# Side chain replacements in a minibinder against a DUF3224 protein

The surface this binder covers is a stretch of beta strands and adjoining loops on a bacterial DUF3224 domain-containing protein, where aromatic and aliphatic side chains lie among polar and charged ones. All structures and outcomes here are computed predictions, and none has been measured in an experiment.

Target sequence: MPQAVGTFETEWDERVHDEEEGVSRFSATVSKVFRGDLDGTASLQVLRTVGQVRTSAGYVAMERVNATLHGRSGTFVLQHNGTMSGGKFALSVVMVPDSGTGELKGLAGEMVIVNADGKHSYAFDYTLAD

Starting binder, 85 residues: MKKMSMDEKKELGKRIAEEVAKEYGLNLEDYKPIQFLLKDGFVLFLIDKDGEIAAAVEFDIEEDSYTEIEDPGDVFNDYFLKDMI

Computed backbone of the complex, before any changes:
Amino acid sequence: MPQAVGTFETEWDERVHDEEEGVSRFSATVSKVFRGDLDGTASLQVLRTVGQVRTSAGYVAMERVNATLHGRSGTFVLQHNGTMSGGKFALSVVMVPDSGTGELKGLAGEMVIVNADGKHSYAFDYTLAD
Amino acid sequence: MKKMSMDEKKELGKRIAEEVAKEYGLNLEDYKPIQFLLKDGFVLFLIDKDGEIAAAVEFDIEEDSYTEIEDPGDVFNDYFLKDMI
């Protein structure tokens, strides 16, 4: 199974929707620049909530990537689901089915994201028909 | 300038957690230390079993000192979010 690896950088624009009884809701747009085996850009639409306990939160996002993947060009969409409670977090980043375009038609996969020392790395495990 | 490895920052974080707990009059065994690593230091939170932040500091390796974080809940969420996206 092929794997694409590299790094990315983000730029954020976040807006508060509301706060009621200590529960806050936000939206954000995020731009990414991917480097490495994915080479290109992405944009995300993010919705998140912070619970009454400030260390409890969750988010969903849709991320449209416009990039080359090991030399093949196109777009695809990743969906995020993340939660945090009590210092534990869980994150799922998977392709929306059949969202690949151009040379990426038929692409499927999932991504693991690692942040160390303020630097984001990714590993994208994927399948793509020749 | 001395470059500190990720493992060295984690070990230092354990010592700083003990110092912070002592300064705040906390029994560290009652808290979960959460550390977010930075290039030149780290941020450290002591979180109780209910998820409440009892202490929050930013440690600067070059200055060998820490300062208290204002609005620790908002800061914690900022760092957590950056880890997720």

At the start, the binder's second helix and final residue lie across the target's Trp12, Tyr59, Met84 and Phe89. Its strands and a nearby loop meet the target loops around Thr55 and Gly87. Each mutant is made from, and compared with, the working design, meaning the best so far.

Mutant 1. Changing Phe80 to Trp and Asp83 to Ser, both in the second helix, is predicted to stabilize the complex. Phe80 touched the target's Met84 and Phe89; the larger indole keeps both and adds Ala57, Gly58, Tyr59, Gly82 and Thr83, plausibly because the small residues leave room for a broad ring. Ser83 touches target Asn115 without the former hydrogen bond. Both replacements are kept.

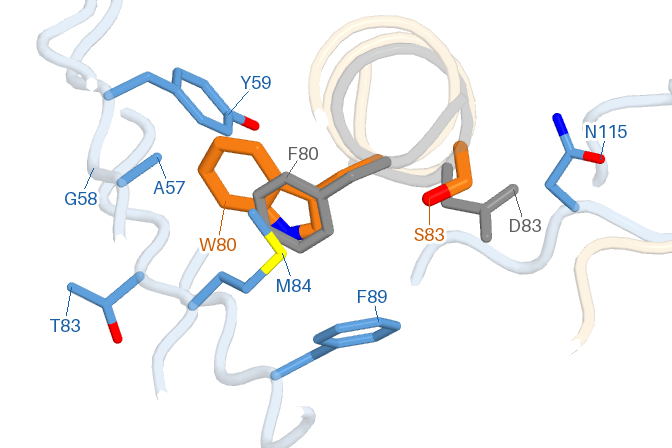
Phe80 to Trp and Asp83 to Ser near target Tyr59, Met84, Phe89 and Asn115, with old side chains gray, new ones orange and target residues blue. These views use one predicted model apiece and draw its polar contacts as dashes; a bond that most other predictions lack is treated as absent in the text.

Mutant 2. Ile34 to Tyr in the first strand, with Lys82 to Phe in the second helix, ranks lower. The tyrosine adds a hydrogen bond to the backbone of target Gly87, but Phe82 gives up the lysine's contact with target Trp12. Other binder residues lose contacts with the target's Thr55, Gly87 and Phe89, which may outweigh the gain.

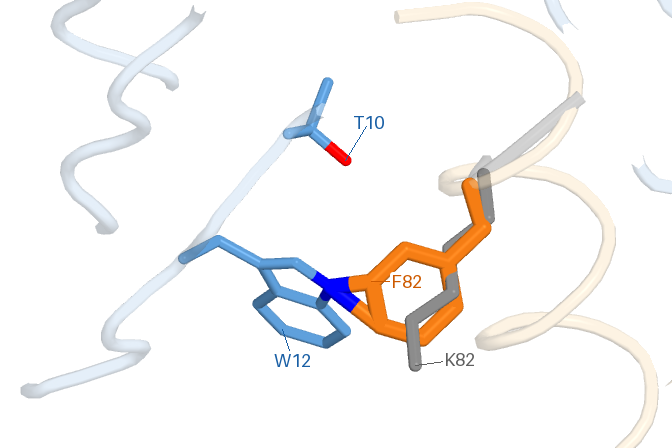
Lys82 to Phe beside target Thr10 and Trp12.

Mutant 3. Gly73 to Ala in the second helix and Ile85 to Leu at the chain's end leave the ranking about level. Ala73 rests against target Arg54, and Leu85 adds target His80 to its hydrophobic contacts. Losing the salt bridge from binder Asp74 to target Arg54 may offset this. Neither replacement is kept.

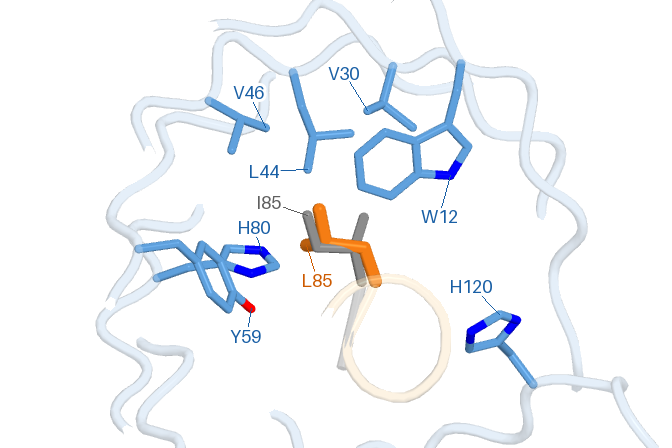
Ile85 to Leu among target Trp12, Val46, Tyr59 and His80.

Mutant 4. The loop replacements Leu38 to Tyr and Glu52 to Gly, with Phe76 to His in the second helix, are disfavored by the calculation. The loop positions lose their faint contacts with target Asp117 and Val53. His76 still meets the target's Thr55 and Met84 but not Phe89, and its polar ring may suit this greasy patch less well.

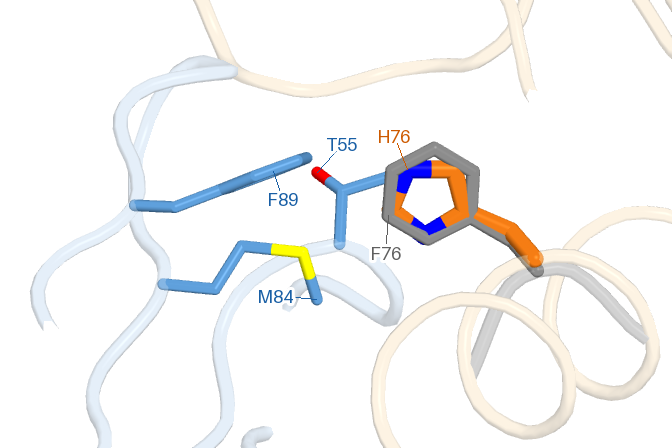
Phe76 to His near target Thr55, Met84 and Phe89.

Mutant 5. Phe76 to Leu, Leu81 to Ile and Ser83 to Asp, all in the second helix, give a better predicted binder. Asp83 restores the hydrogen bond to target Asn115, Ile81 keeps the target's Trp12, Arg48 and Tyr59, and Leu76 retains only target Met84. The restored bond may help, although its effect is not isolated. All three enter the working design.

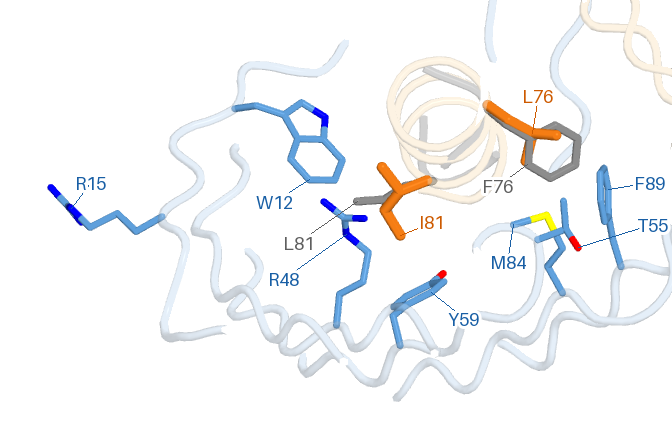
Leu81 to Ile and Phe76 to Leu with target Trp12, Arg48, Tyr59 and Met84.

Mutant 6. Lys32 to Arg in the first strand, Ile53 to Ser in a loop and Asp83 to Ser are predicted to destabilize the complex. Arg32 gains a hydrogen bond to the backbone of target Gly87 and reaches target Lys88. The short serines, however, lose the packing against target Thr55 and the hydrogen bond to target Asn115, perhaps the greater cost.

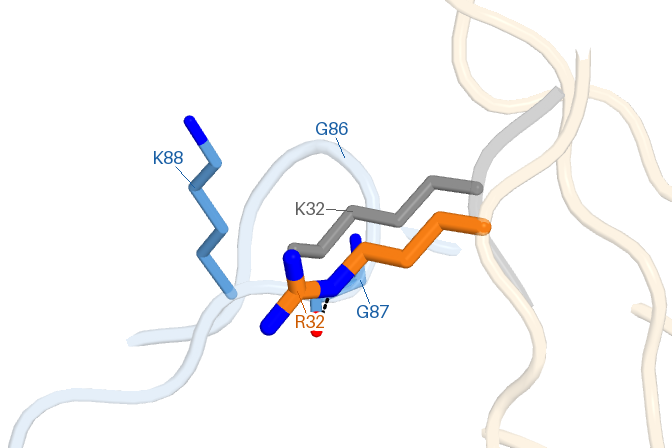
Lys32 to Arg beside target Gly86, Gly87 and Lys88.

Mutant 7. With Lys9 to Arg in the first helix, and Leu38 to Phe and Ile53 to Ala in loops, the design ranks far lower. Lys9 had formed a salt bridge with target Asp117, Leu38 had grazed that residue, and Ile53 had leaned on target Thr55. The mutant cannot be placed reliably on the target, so there are no new contacts to interpret.

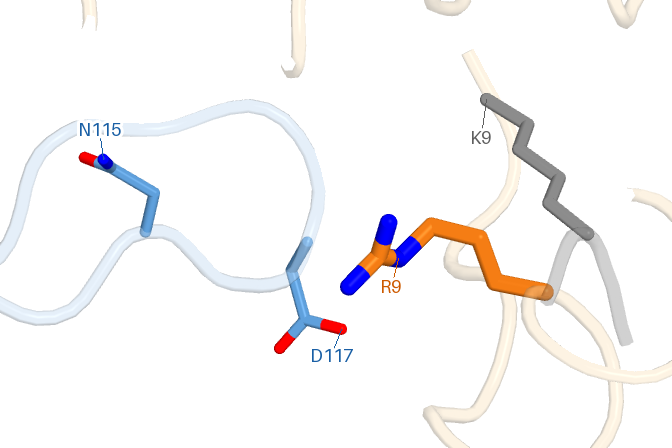
Lys9 to Arg with target Asn115 and Asp117.

Mutant 8. Met6 to Gly in the first helix and Asp74 to Leu in the second are strongly disfavored by the calculation. Gly6 loses the methionine's contact with target Ala116, and Leu74 loses a marginal one with target Arg54. These losses seem small for such a drop; glycine may also loosen the helix.

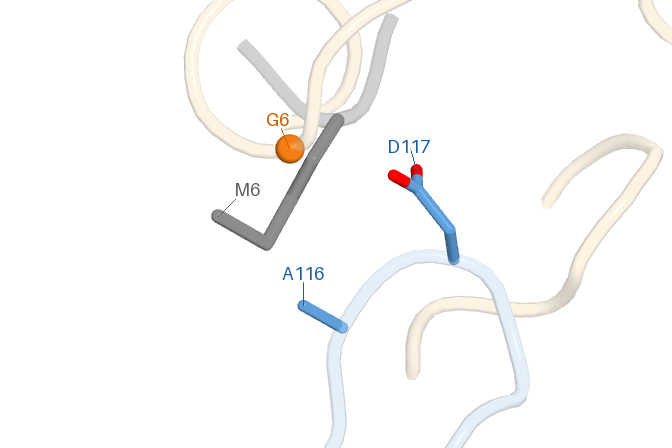
Met6 to Gly near target Ala116 and Asp117.

Mutant 9. Gly73 to Tyr and Lys82 to Asn, both in the second helix, rank higher. Where glycine only brushed target Arg54, the tyrosine lies against both Arg54 and Thr55, probably covering that loop better. Asn82 loses target Trp12 but keeps its backbone hydrogen bond to target His120, and the backbone of binder Met84 gains one to target Tyr59. Both replacements are carried forward.

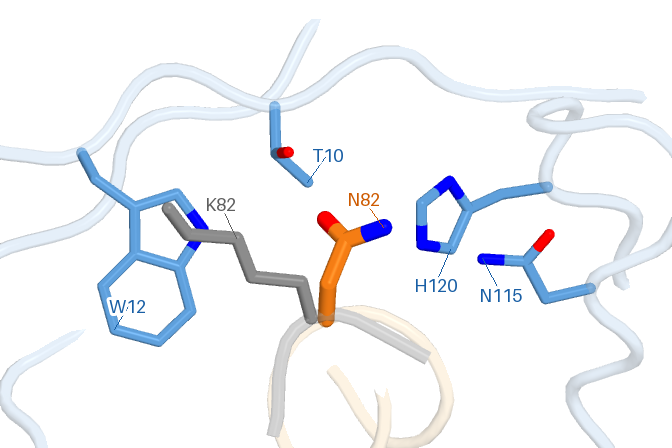
Lys82 to Asn with target Trp12, Asn115 and His120.

Mutant 10. Gly51 to Ser in a loop and Glu58 to Phe in the third strand make a poorer predicted binder. Position 51 keeps its backbone hydrogen bond to target Thr55, and position 58 has no lasting contact before or after. The contacts do not explain the drop.

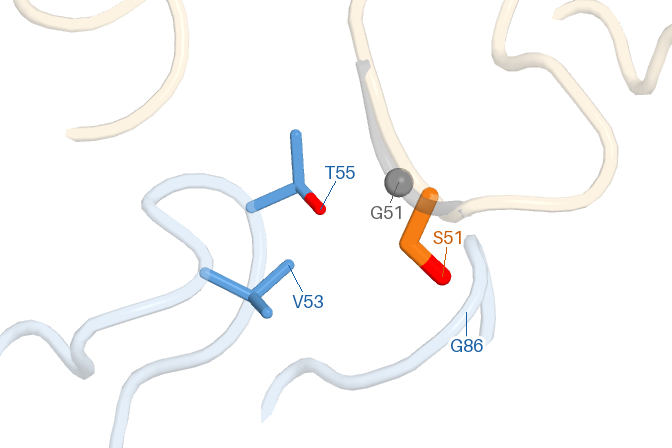
Gly51 to Ser near target Val53, Thr55 and Gly86.

Mutant 11. Lys3 to His near the amino terminus and Ile47 to Leu in the second strand make little difference to the ranking. Position 3 stays off the target. Leu47 settles against target Thr55 as binder Leu76 leaves it, apparently an even trade. The working design is unchanged.

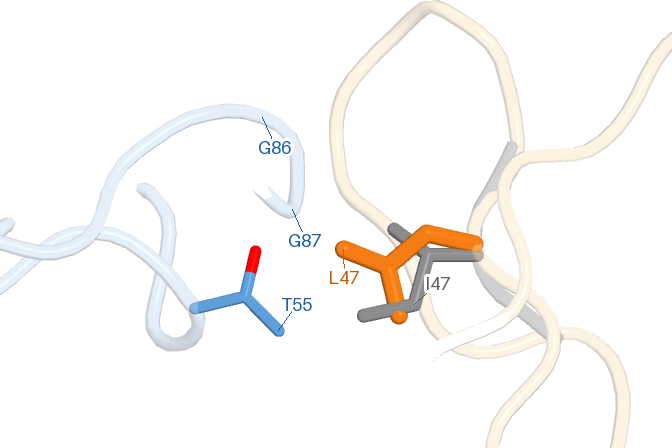
Ile47 to Leu with target Thr55, Gly86 and Gly87.

Mutant 12. Glu52 to Gln in a loop, with Leu76 to Met and Asn77 to Gln in the second helix, ranks about the same. Gln52 only skims target Val53, and Met76 keeps the leucine's partners. The longer amide at 77 still touches target Val50 and hydrogen bonds to the backbone of target Arg54. None is adopted.

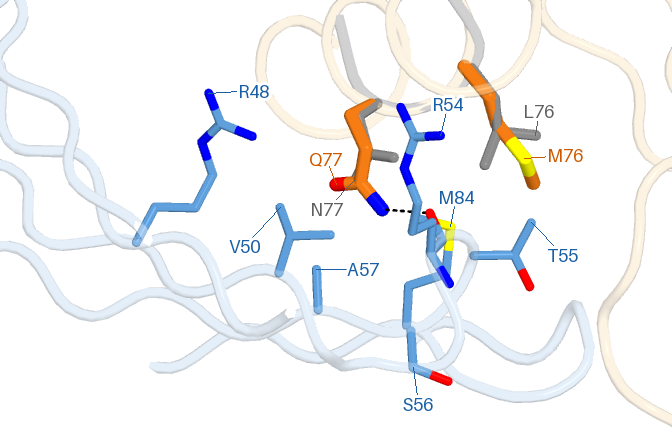
Asn77 to Gln and Leu76 to Met with target Val50, Arg54, Thr55 and Met84.

Mutant 13. Lys39 to His in a loop, plus Tyr73 to Glu and Ile81 to Trp, is predicted to destabilize the complex greatly. No dependable bound arrangement emerges. Glutamate removes the ring that covered target Arg54 and Thr55, and tryptophan may crowd the isoleucine's site by target Trp12, Arg48 and Tyr59, but both explanations are conjecture.

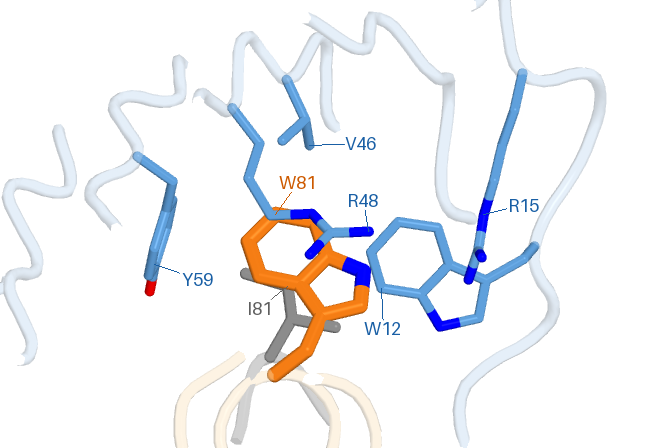
Ile81 to Trp with target Trp12, Arg48 and Tyr59.

Mutant 14. Ile47 to Val, Ile81 to Glu and Asn82 to Ser rank much lower. Positions 47 and 82 keep their contacts. Glu81 forms a salt bridge with target Arg48 but leaves target Tyr59, which also loses its hydrogen bond to binder Met84. The ion pair may not repay the cost of placing a charge against aromatic surface.

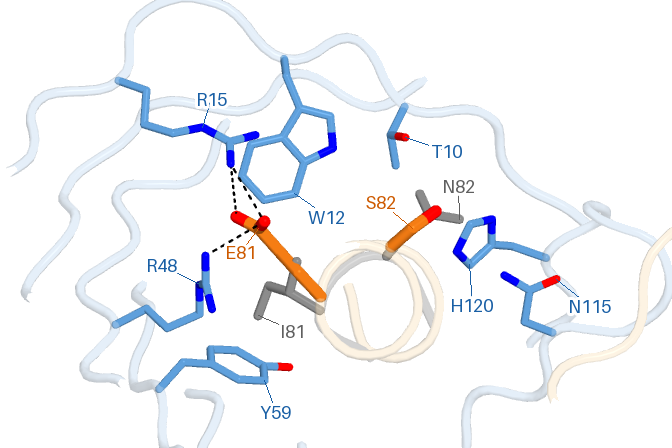
Ile81 to Glu and Asn82 to Ser near target Trp12, Arg48, Tyr59 and His120.

Mutant 15. Ile34 to Met and Ile85 to Met yield a far poorer predicted binder. Met34 keeps the same neighbors, and Met85 adds the target's Val30 and Leu44 to Trp12, Val46 and Tyr59. Yet binder Leu76 leaves target Thr55, and binder Met84 loses its hydrogen bond to target Tyr59. The helix may shift, though the contacts hardly explain so large a fall.

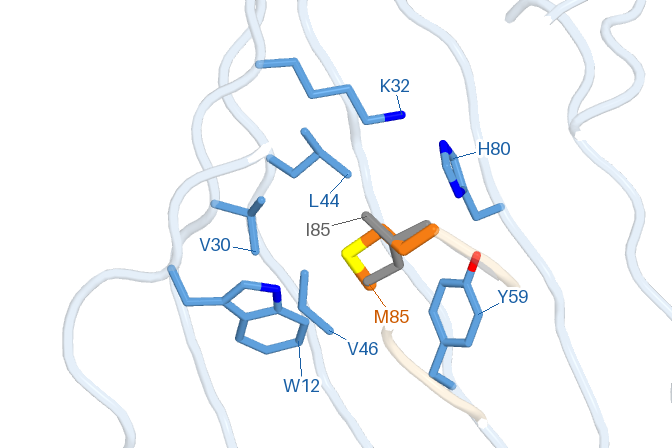
Ile85 to Met among target Trp12, Val30, Leu44, Val46 and Tyr59.

Mutant 16. The calculation disfavors Asn77 to Leu, Asn82 to Asp and Ile85 to Thr.

Asp82 gains a hydrogen bond to target Asn115, but leucine cannot make the amide's bond to the backbone of target Arg54. The smaller, more polar Thr85 also loses target Val46, and these losses probably dominate.

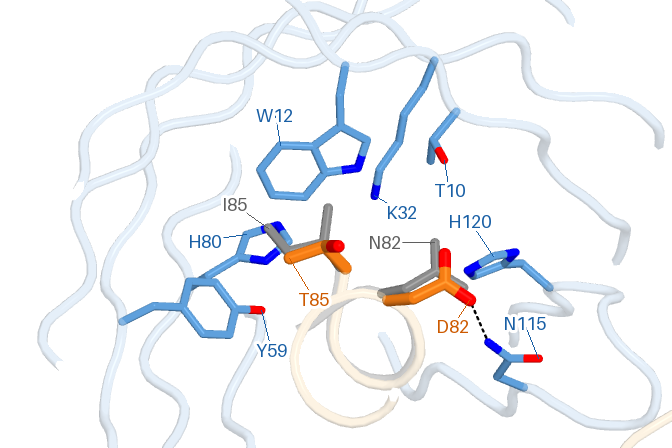
Ile85 to Thr and Asn82 to Asp with target Trp12, Tyr59, Asn115 and His120.

Mutant 17. Lys39 to Ala, Ile47 to Leu and, at the end of the second helix, Met84 to Gln are roughly neutral in the calculation. Ala39 and Leu47 make firmer contact with target Asp117 and Thr55, respectively. Gln84 still touches target Tyr59 but loses the backbone hydrogen bond to it and the contact with target Leu91. Gains and losses may cancel, and nothing is kept.

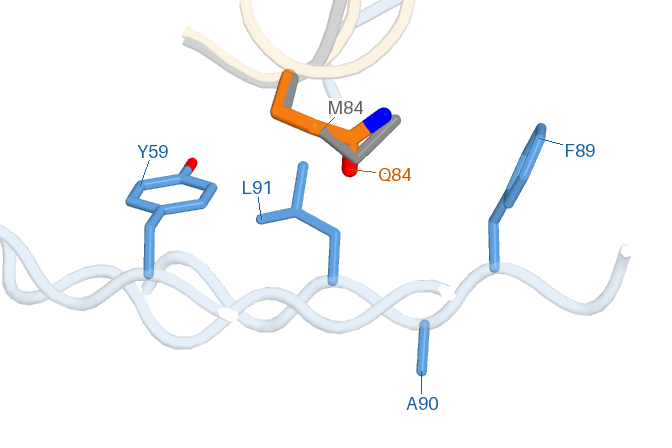
Met84 to Gln near target Tyr59, Phe89 and Leu91.

The best design overall is mutant 9, which ranks far above the start and has a confidently predicted interface. It carries Gly73 to Tyr, Phe76 to Leu, Phe80 to Trp, Leu81 to Ile and Lys82 to Asn, with Asp83 restored.

Final sequence: MKKMSMDEKKELGKRIAEEVAKEYGLNLEDYKPIQFLLKDGFVLFLIDKDGEIAAAVEFDIEEDSYTEIEDPYDVLNDYWINDMI

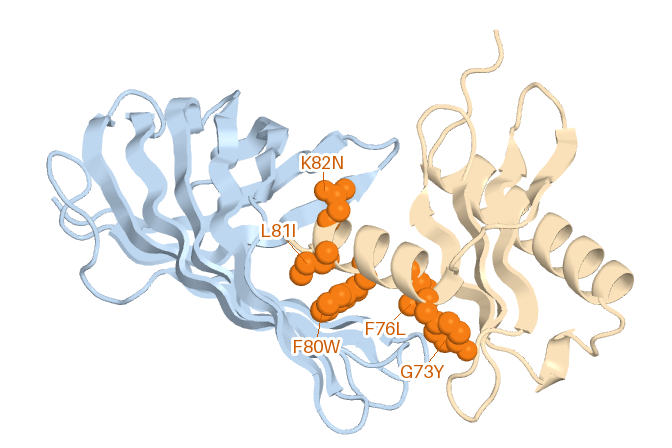
The final complex, with the target pale blue, the binder pale orange and side chains that differ from the start as orange spheres.

The predictions favor an interface carried by the binder's second helix and final residue, although replacements always came in groups, so each preference is an inference. Large aromatics suit two positions: Trp80 over the target's Ala57, Gly58, Tyr59 and Phe89, and Tyr73 against its Arg54 and Thr55. Branched aliphatic side chains suit binder positions 81 and 85, beside target Trp12 and Tyr59, while leucine or methionine serves at 76. The favored polar partners are an amide at 77 for the backbone of target Arg54 and aspartate at 83 for target Asn115. Binder position 82 holds target His120 through its backbone.

The predictions argue against combinations that put charge or great bulk at binder position 81, methionine or threonine at 85, a small residue in place of Ile53, or glycine in place of Met6. An added hydrogen bond or salt bridge is no assurance of better predicted binding when packing is lost elsewhere.